Tuning a helical minibinder against an EthD domain protein

Target, an EthD domain-containing protein from Actinomycetota: MADRLMLVFTNPIQGQDEAFNDWYDTRHVVDVLNVPGVVAVQRYDLAPMTLPDGDAAPAELPPPAHRYLAVYELADDPDSVMNEFLSRAADGRLPLSETLDLTSISMTTWSARGERTTVT

Starting binder: SIEAQLAYLEEQIKQFPGVPFNLLVDRVKEYLEKAKNASGEEREKNRRQARRFLLLLLPSYRYMQARKAAQ

Backbone model:
């Protein structure tokens, strides 16, 4: 995985998951990979978490705010990538489906902290 | 309103002259103008599109503002 990532958390408009995912998987991924500096993308669905019953089940866990995540691996400055993404969204080279709920979108950039740790 | 939020954001984005926010502002203005020249469902359609570009502008502005504050 690259040292720099952009994480984009999304929700579809209520009831529009199928159309949202069809657009994302067949059109959006290609458009995003065309943005200079984006070298890979992996989509993830929110995975349900089953916690054990009993004292360890925290009632205070905030509910997840998003059902879908796209992880973009970056080879360029995140600000440069973000600027080009916005330019393409504005000029129509990267059209955004109306099934994407723009009121809840979260976009953040991340840098690796140290070296990757694996089982030994 | 869309117009009031756009006017506020137009002033705020001057802090980030290297970011191409003007392209998104131009799209919002384009759809607002089309809505002024339309009625009924066509007006509503154009106002929805203007709002969608405004909603893309908002999180991008918040992202840049947060990065500036961290410096």
């Amino acid at each position: 995985m690259a040292d720099r990532l952009m994480l984009v958390f999304t929700n579809p408009i209520q009831g529009q998951d199928e159309a949202f995912n069809d657009w994302y998987d067949t059109r959006h991924v290609v458009d995003v990979l065309n943005v200079p500096g984006v070298v890979a993308v992996q989509r993830y669905d929110l995975a349900p978490m089953t916690l054990p019953d009993g004292d360890a089940a925290p009632a205070e866990l905030p509910p997840p705010a998003h059902r879908y995540l796209a992880v973009y691996e970056l080879a360029d400055d995140p600000d440069s990538v973000m600027n080009e993404f916005l330019s393409r969204a504005a000029d129509g080279r990267l059209p955004l489906s109306e099934t994407l709920d723009l009121t809840s979108i979260s976009m953040t950039t991340w840098s690796a902290r140290g070296e990757r740790t694996t089982v030994t | 309103s869309i117009e009031a939020q756009l006017a506020y954001l137009e002033e705020q984005i001057k802090q980030f002259p290297g970011v191409p926010f003007n392209l998104l502002v131009d799209r919002v203005k384009e759809y607002l103008e089309k809505a002024k020249n339309a009625s009924g469902e066509e007006r509503e359609k154009n106002r929805r599109q203007a709002r969608r570009f405004l909603l893309l502008l908002l999180p991008s502005y918040r992202y840049m503002q947060a990065r500036k504050a961290a410096q």

The site comprised a target helix bearing D79, M82, N83, L86, S87 and A90, loop residues including L96, E98, L102, T103 and I105, and adjoining strands. The binder laid its third helix across this surface, while its second helix and a loop met the target helix. Nothing was assayed, and all structures and effects on binding were computed. Each round tested one binder substitution against the reference, the best design up to that point.

1. M64F changed a third-helix methionine that only grazed target D79, M82 and N83. In this variant, the binder's predicted hold on the target was stronger. The phenylalanine packed against D79 and M82, its broad, rigid ring probably filling space that methionine had left loose. M64F entered the reference.

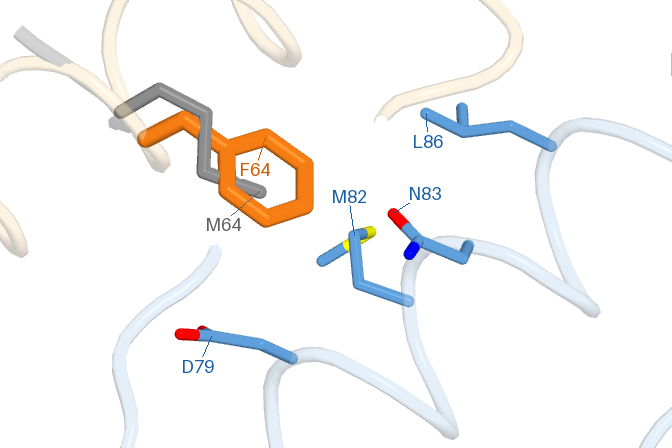
M64F beside target D79, M82, N83 and L86, with the old side chain gray, the new one orange and target residues blue. Throughout, dashed lines are the polar contacts of just the one model drawn; only those that persist from model to model count as bonds in the text.

2. R67F replaced the arginine a turn further along, which formed a salt bridge with target D79. Carrying it, the design was predicted to be a weaker binder than the reference. The ring merely brushed target T109, apparently giving up a charge pair for very little packing. R67 stayed.

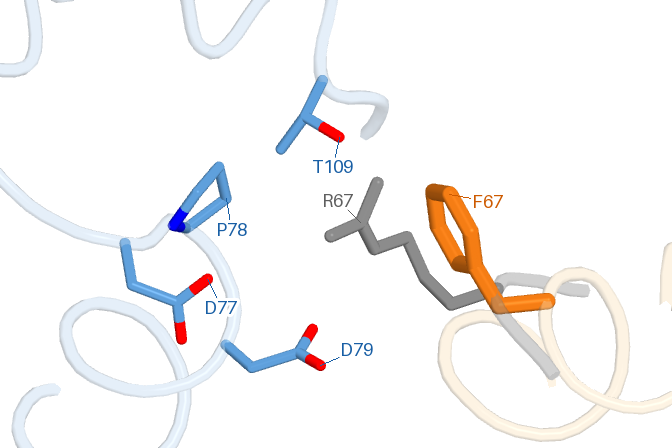
R67F with target D77, P78, D79 and T109.

3. L23Y altered a second-helix leucine resting on target S87. For predicted binding, it was strongly detrimental, and it was dropped. Tyrosine still packed on S87, so the contacts did not explain the loss; the larger ring may have fitted poorly.

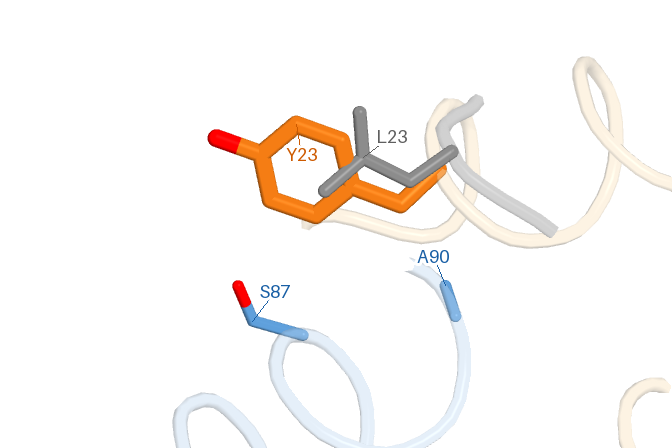
L23Y with target S87 and A90.

4. R52M replaced a third-helix arginine that hydrogen-bonded to the backbone of target S97 and L100, packed on E98 and L102, and made a salt bridge with E98. The modelled hold on the target was stronger. Methionine gave up all those interactions and packed on target L96. Burying a charged group costs the water around it, and a hydrophobic contact may have been the better bargain here. R52M joined M64F in the reference.

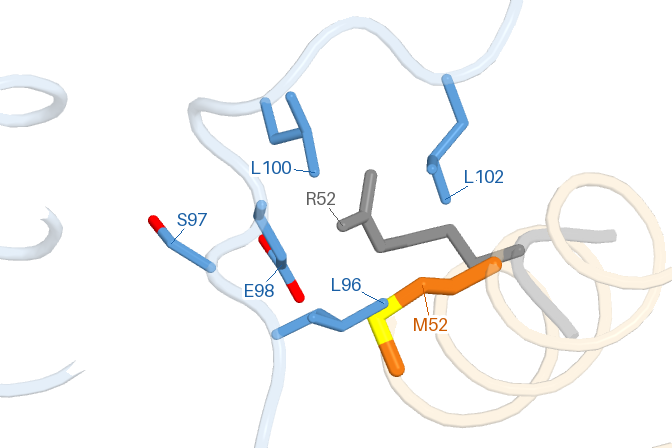
R52M with target L96, S97, E98, L100 and L102.

5. R67H returned to the arginine, which in the current reference paired with both target D77 and D79. Carrying histidine, the design was expected to bind more weakly. The new side chain hydrogen-bonded to target T109 but made neither salt bridge. Together with the phenylalanine result, this suggested that the acidic patch needed a long, positively charged partner. R67 was retained.

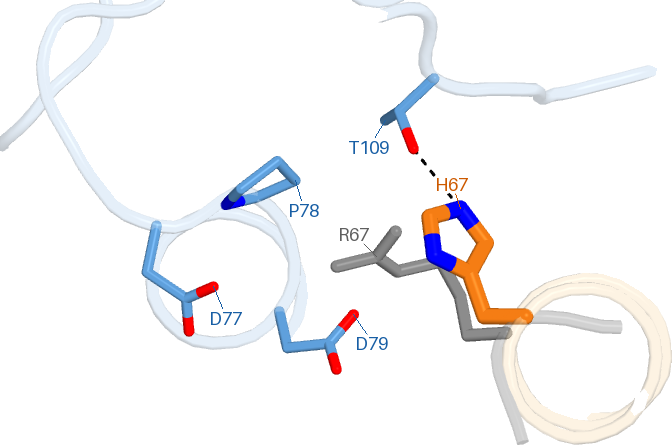
R67H with target D77, P78, D79 and T109.

6. S39G changed a binder loop serine that had no lasting contact with the target. For predicted binding, it was essentially neutral. Glycine made no steady contact either, as suited a position away from the interface, and the reference stood.

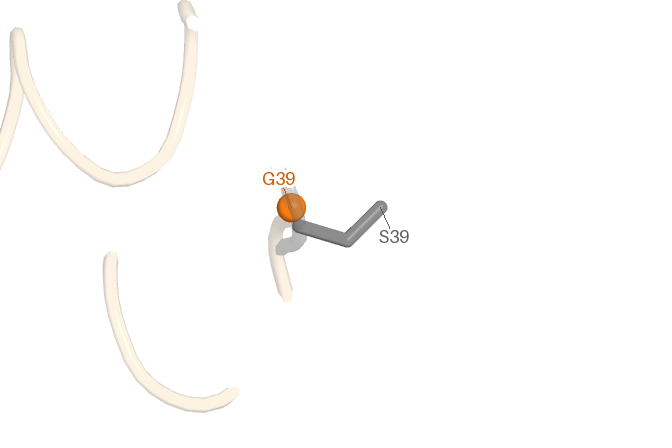
S39G, with no target residue near enough to be drawn.

7. F53H replaced a third-helix phenylalanine that lightly touched target A89 and A90. In this variant, the predicted hold was much weaker. Histidine grazed only A89, while binder M52 gained packing on target S97 and E98. Such small changes hardly accounted for the loss, but the phenylalanine may have supported the binder's own hydrophobic packing in a way a polar ring could not. F53 stayed.

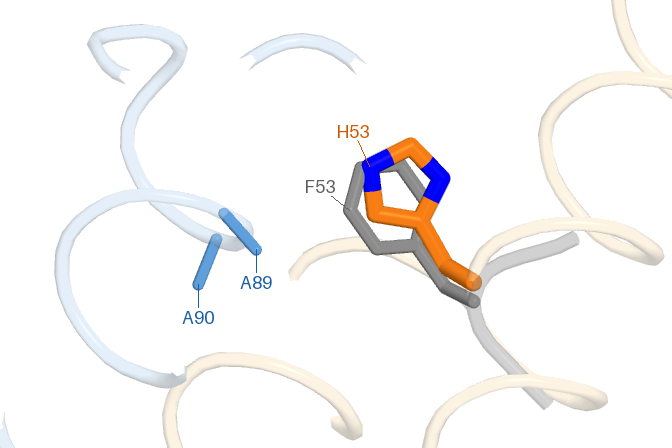
F53H with target A89 and A90.

8. R27F changed a second-helix arginine that packed on target A90 and hydrogen-bonded to its backbone. Carrying it, the design was predicted to be a far weaker binder. The variant could not be placed on the target with confidence, so its contacts were unknown. Phenylalanine cannot supply that side-chain hydrogen bond, which may have helped anchor the binder at the end of the target helix. R27 was kept.

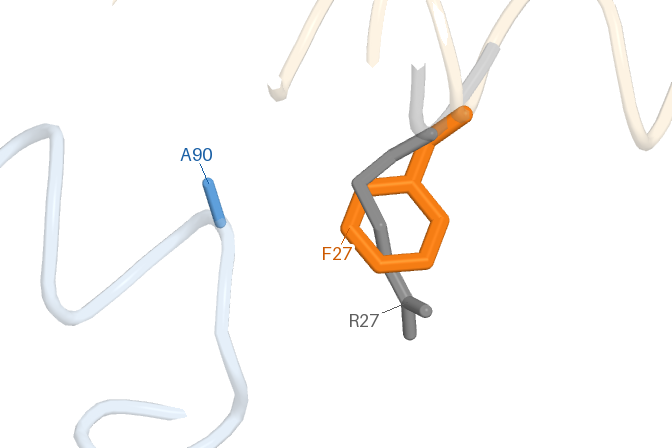
R27F with target A90.

9. P59A replaced a proline within the third helix that packed on target I105. For predicted binding, it was strongly beneficial. Alanine only skimmed I105 and M107, but binder Y63 gained packing on M107 and traded its packing on T109 for a hydrogen bond. Proline interrupts a helix's backbone hydrogen bonding, so a small, helix-favoring residue probably let this helix settle and seat Y63 better. P59A was added to the reference.

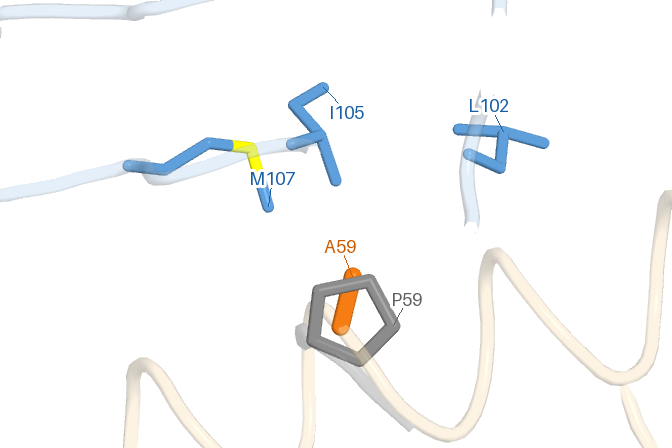
P59A with target L102, I105 and M107.

10. S60G removed the neighboring serine side chain, which lay against target L86. The modelled hold was about unchanged. Glycine made only glancing contact with L86 and M107, while binder F21 and L24 picked up packing on L86, perhaps compensating. The reference kept S60.

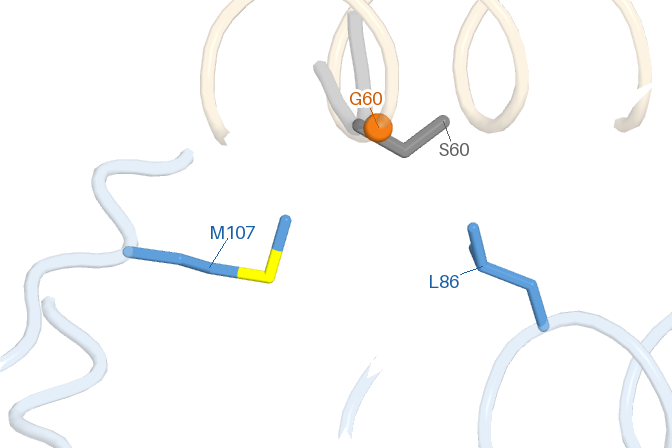
S60G with target L86 and M107.

11. P20T changed a binder loop proline that packed on target N83. Carrying it, the design was expected to bind less well than the reference. Threonine kept the packing and added hydrogen bonds to N83, involving both side-chain and backbone atoms, and binder L24 gained contact with target L86. The richer contacts did not explain the outcome; possibly the loop missed proline's rigidity. P20 stayed.

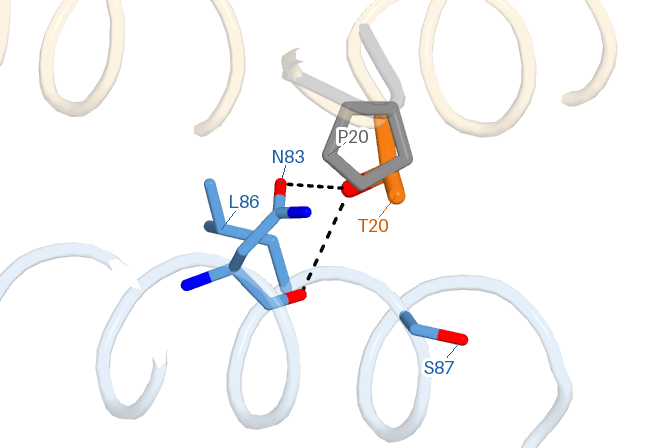
P20T with target N83, L86 and S87.

12. L56M altered a third-helix leucine that packed on both target L86 and L96. For predicted binding, it was detrimental. Methionine held only L96, and binder R48 lost its salt bridge to target E98, although binder F21 and L24 gained packing on L86. The branched leucine seemed better shaped to span the two target leucines, and it was retained.

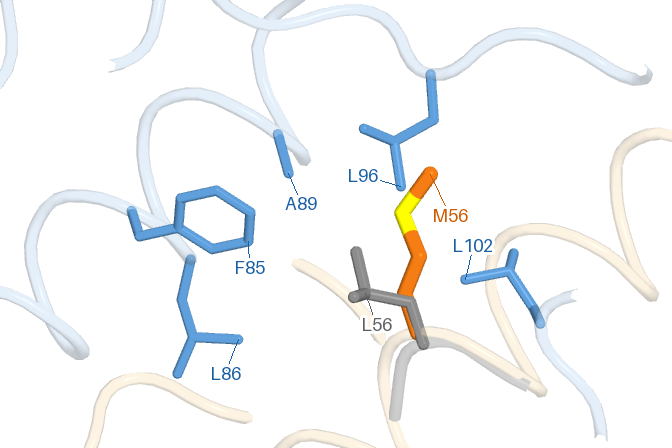
L56M with target F85, L86, A89, L96 and L102.

13. F53G stripped away the ring that brushed target A89 and A90. The predicted hold was weaker. Glycine made no steady target contact; binder M52 gained packing on target E98, but R27 lost its packing on A90, and L56 its packing on L86. This again suggested a supporting role for F53, though the contacts left unclear why histidine had cost more. The reference was unchanged.

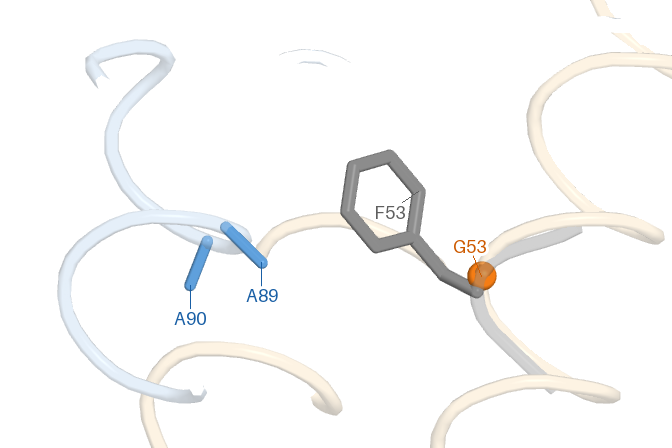
F53G with target A89 and A90.

14. L56H revisited the leucine spanning target L86 and L96. Carrying it, the design was predicted to be a weaker binder. Histidine, like methionine, packed only on L96. Binder F21 and L24 gained contact with L86, and M52 with target E98, while Y63 lost target M6. Both replacements thus let go of L86, and a polar ring was probably also ill suited to this hydrophobic patch. L56 stayed.

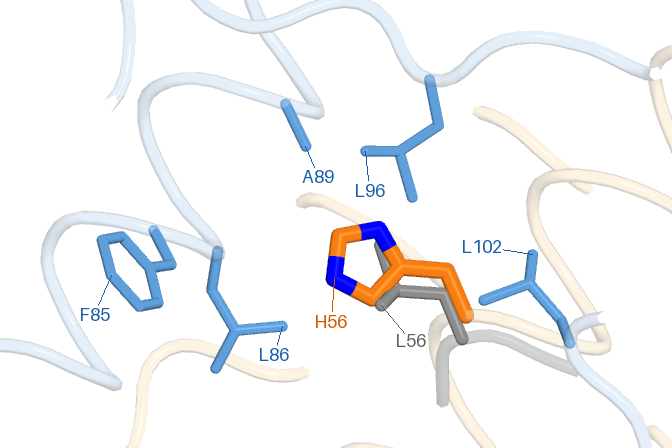
L56H with target F85, L86, A89, L96 and L102.

15. Q49K changed a third-helix glutamine that by now scarcely reached target E98. For predicted binding, it was about neutral. Lysine found no steady partner despite the nearby acid, perhaps remaining in solvent, and it was not adopted.

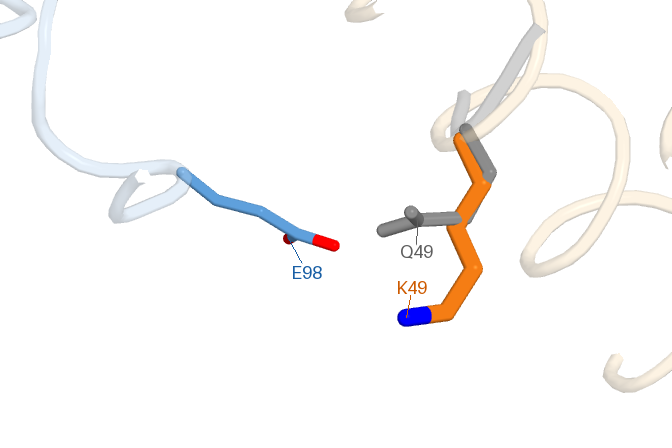
Q49K with target E98.

16. A59I enlarged the alanine that skimmed target I105 and M107. In this variant, the modelled hold was much weaker. Isoleucine packed on target L102 and I105, but binder L56 shifted from L86 to L102, and Y63 left M6 and M107 to pack on T109. Like the original proline, isoleucine made more local contact than alanine, apparently at the expense of Y63's seating. A59 was kept.

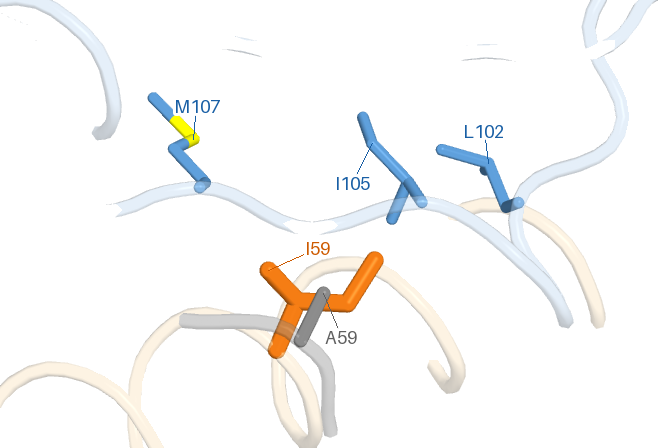
A59I with target L102, I105 and M107.

17. L55M replaced a third-helix leucine lying on target L102 and T103. Carrying it, the design was expected to bind much like the reference. Methionine preserved both contacts, and binder L56 gained packing on L102. Either hydrophobic side chain seemed adequate here, and L55 remained.

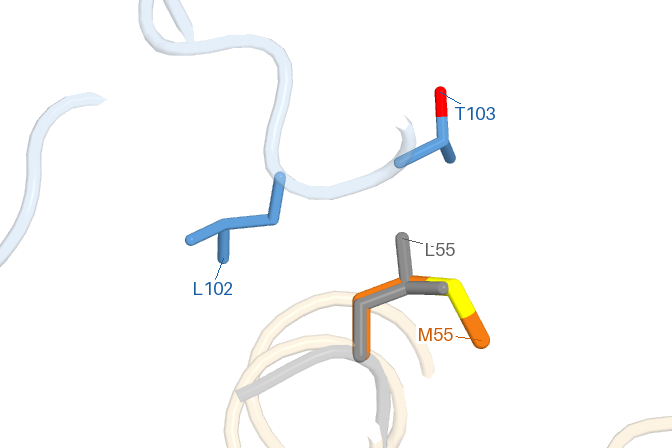
L55M with target L102 and T103.

18. Q49E put an acid in place of the glutamine that grazed target E98. For predicted binding, it was roughly neutral, even though it brought like charges close together. With neither charge mattering much, this position was probably too exposed to contribute. Q49 stayed.

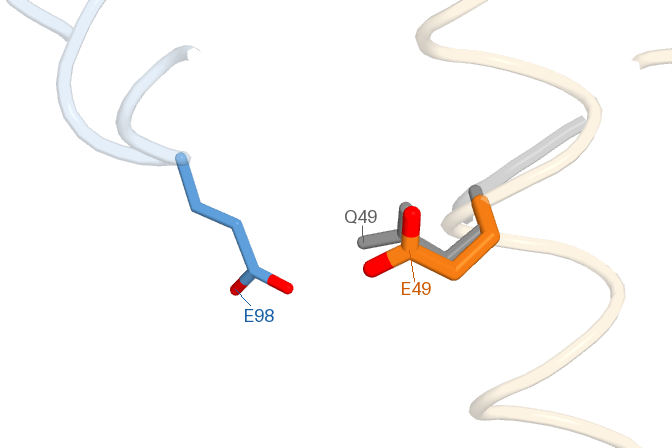
Q49E with target E98.

19. Y63R replaced the third-helix tyrosine that packed on target M6, M82 and M107 and hydrogen-bonded to D79 and T109. The predicted hold was far weaker, and no reliable bound arrangement emerged. A flexible, charged side chain was presumably a poor substitute for an aromatic ring among methionines. Y63 was retained.

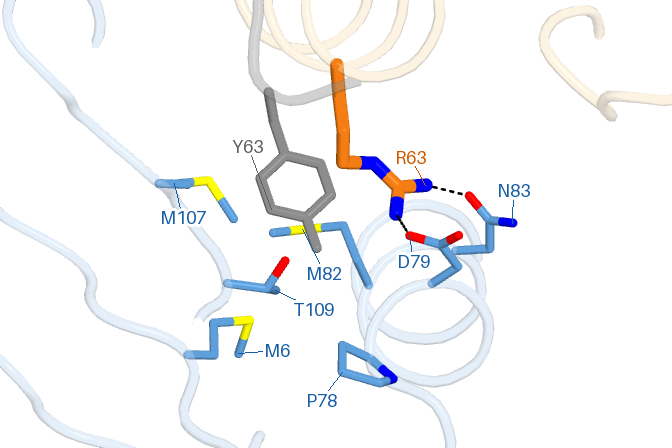
Y63R with target M6, P78, D79, M82, N83, M107 and T109.

The best design carried R52M+P59A+M64F. It was predicted to bind far better than the starting design, with a confidently modelled interface.

Final binder: SIEAQLAYLEEQIKQFPGVPFNLLVDRVKEYLEKAKNASGEEREKNRRQARMFLLLLLASYRYFQARKAAQ

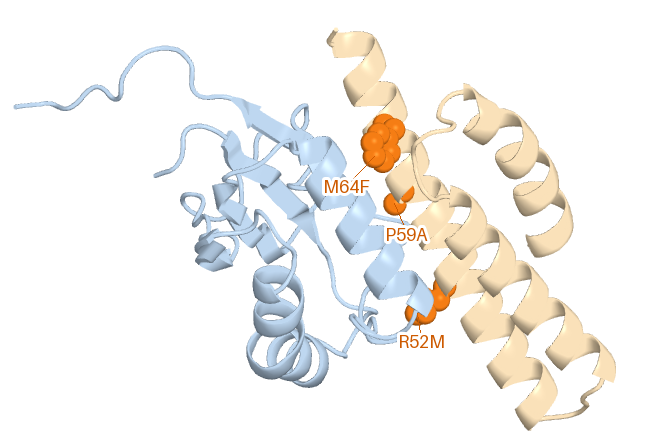
The final complex, with the target pale blue, the binder pale orange and the side chains that differ from the start as orange spheres.

For this target, the predictions favored a largely hydrophobic face on the binder's third helix. That meant methionine at 52 against target L96, leucine or methionine at 55 against L102 and T103, and leucine at 56 spanning L86 and L96. Further along, they favored tyrosine at 63, with its ring among the target methionines and its hydroxyl near D79 and T109, and phenylalanine at 64 against D79 and M82. Position 59 did best as a small, helix-forming alanine, with both proline and isoleucine to be avoided.

Around this face, the predictions favored keeping binder R67 opposite the target aspartates, R27 at the backbone of target A90, P20 against N83 and L23 against S87, along with F53 despite its slight contact. Binder positions 39, 49 and 60 tolerated the substitutions tried. The largest predicted losses came from aromatic replacements at 23 and 27, histidine at 53, bulk at 59 and arginine at 63. Extra hydrogen bonds alone were no guide to predicted binding, which appeared to depend more on how well the hydrophobic face was seated.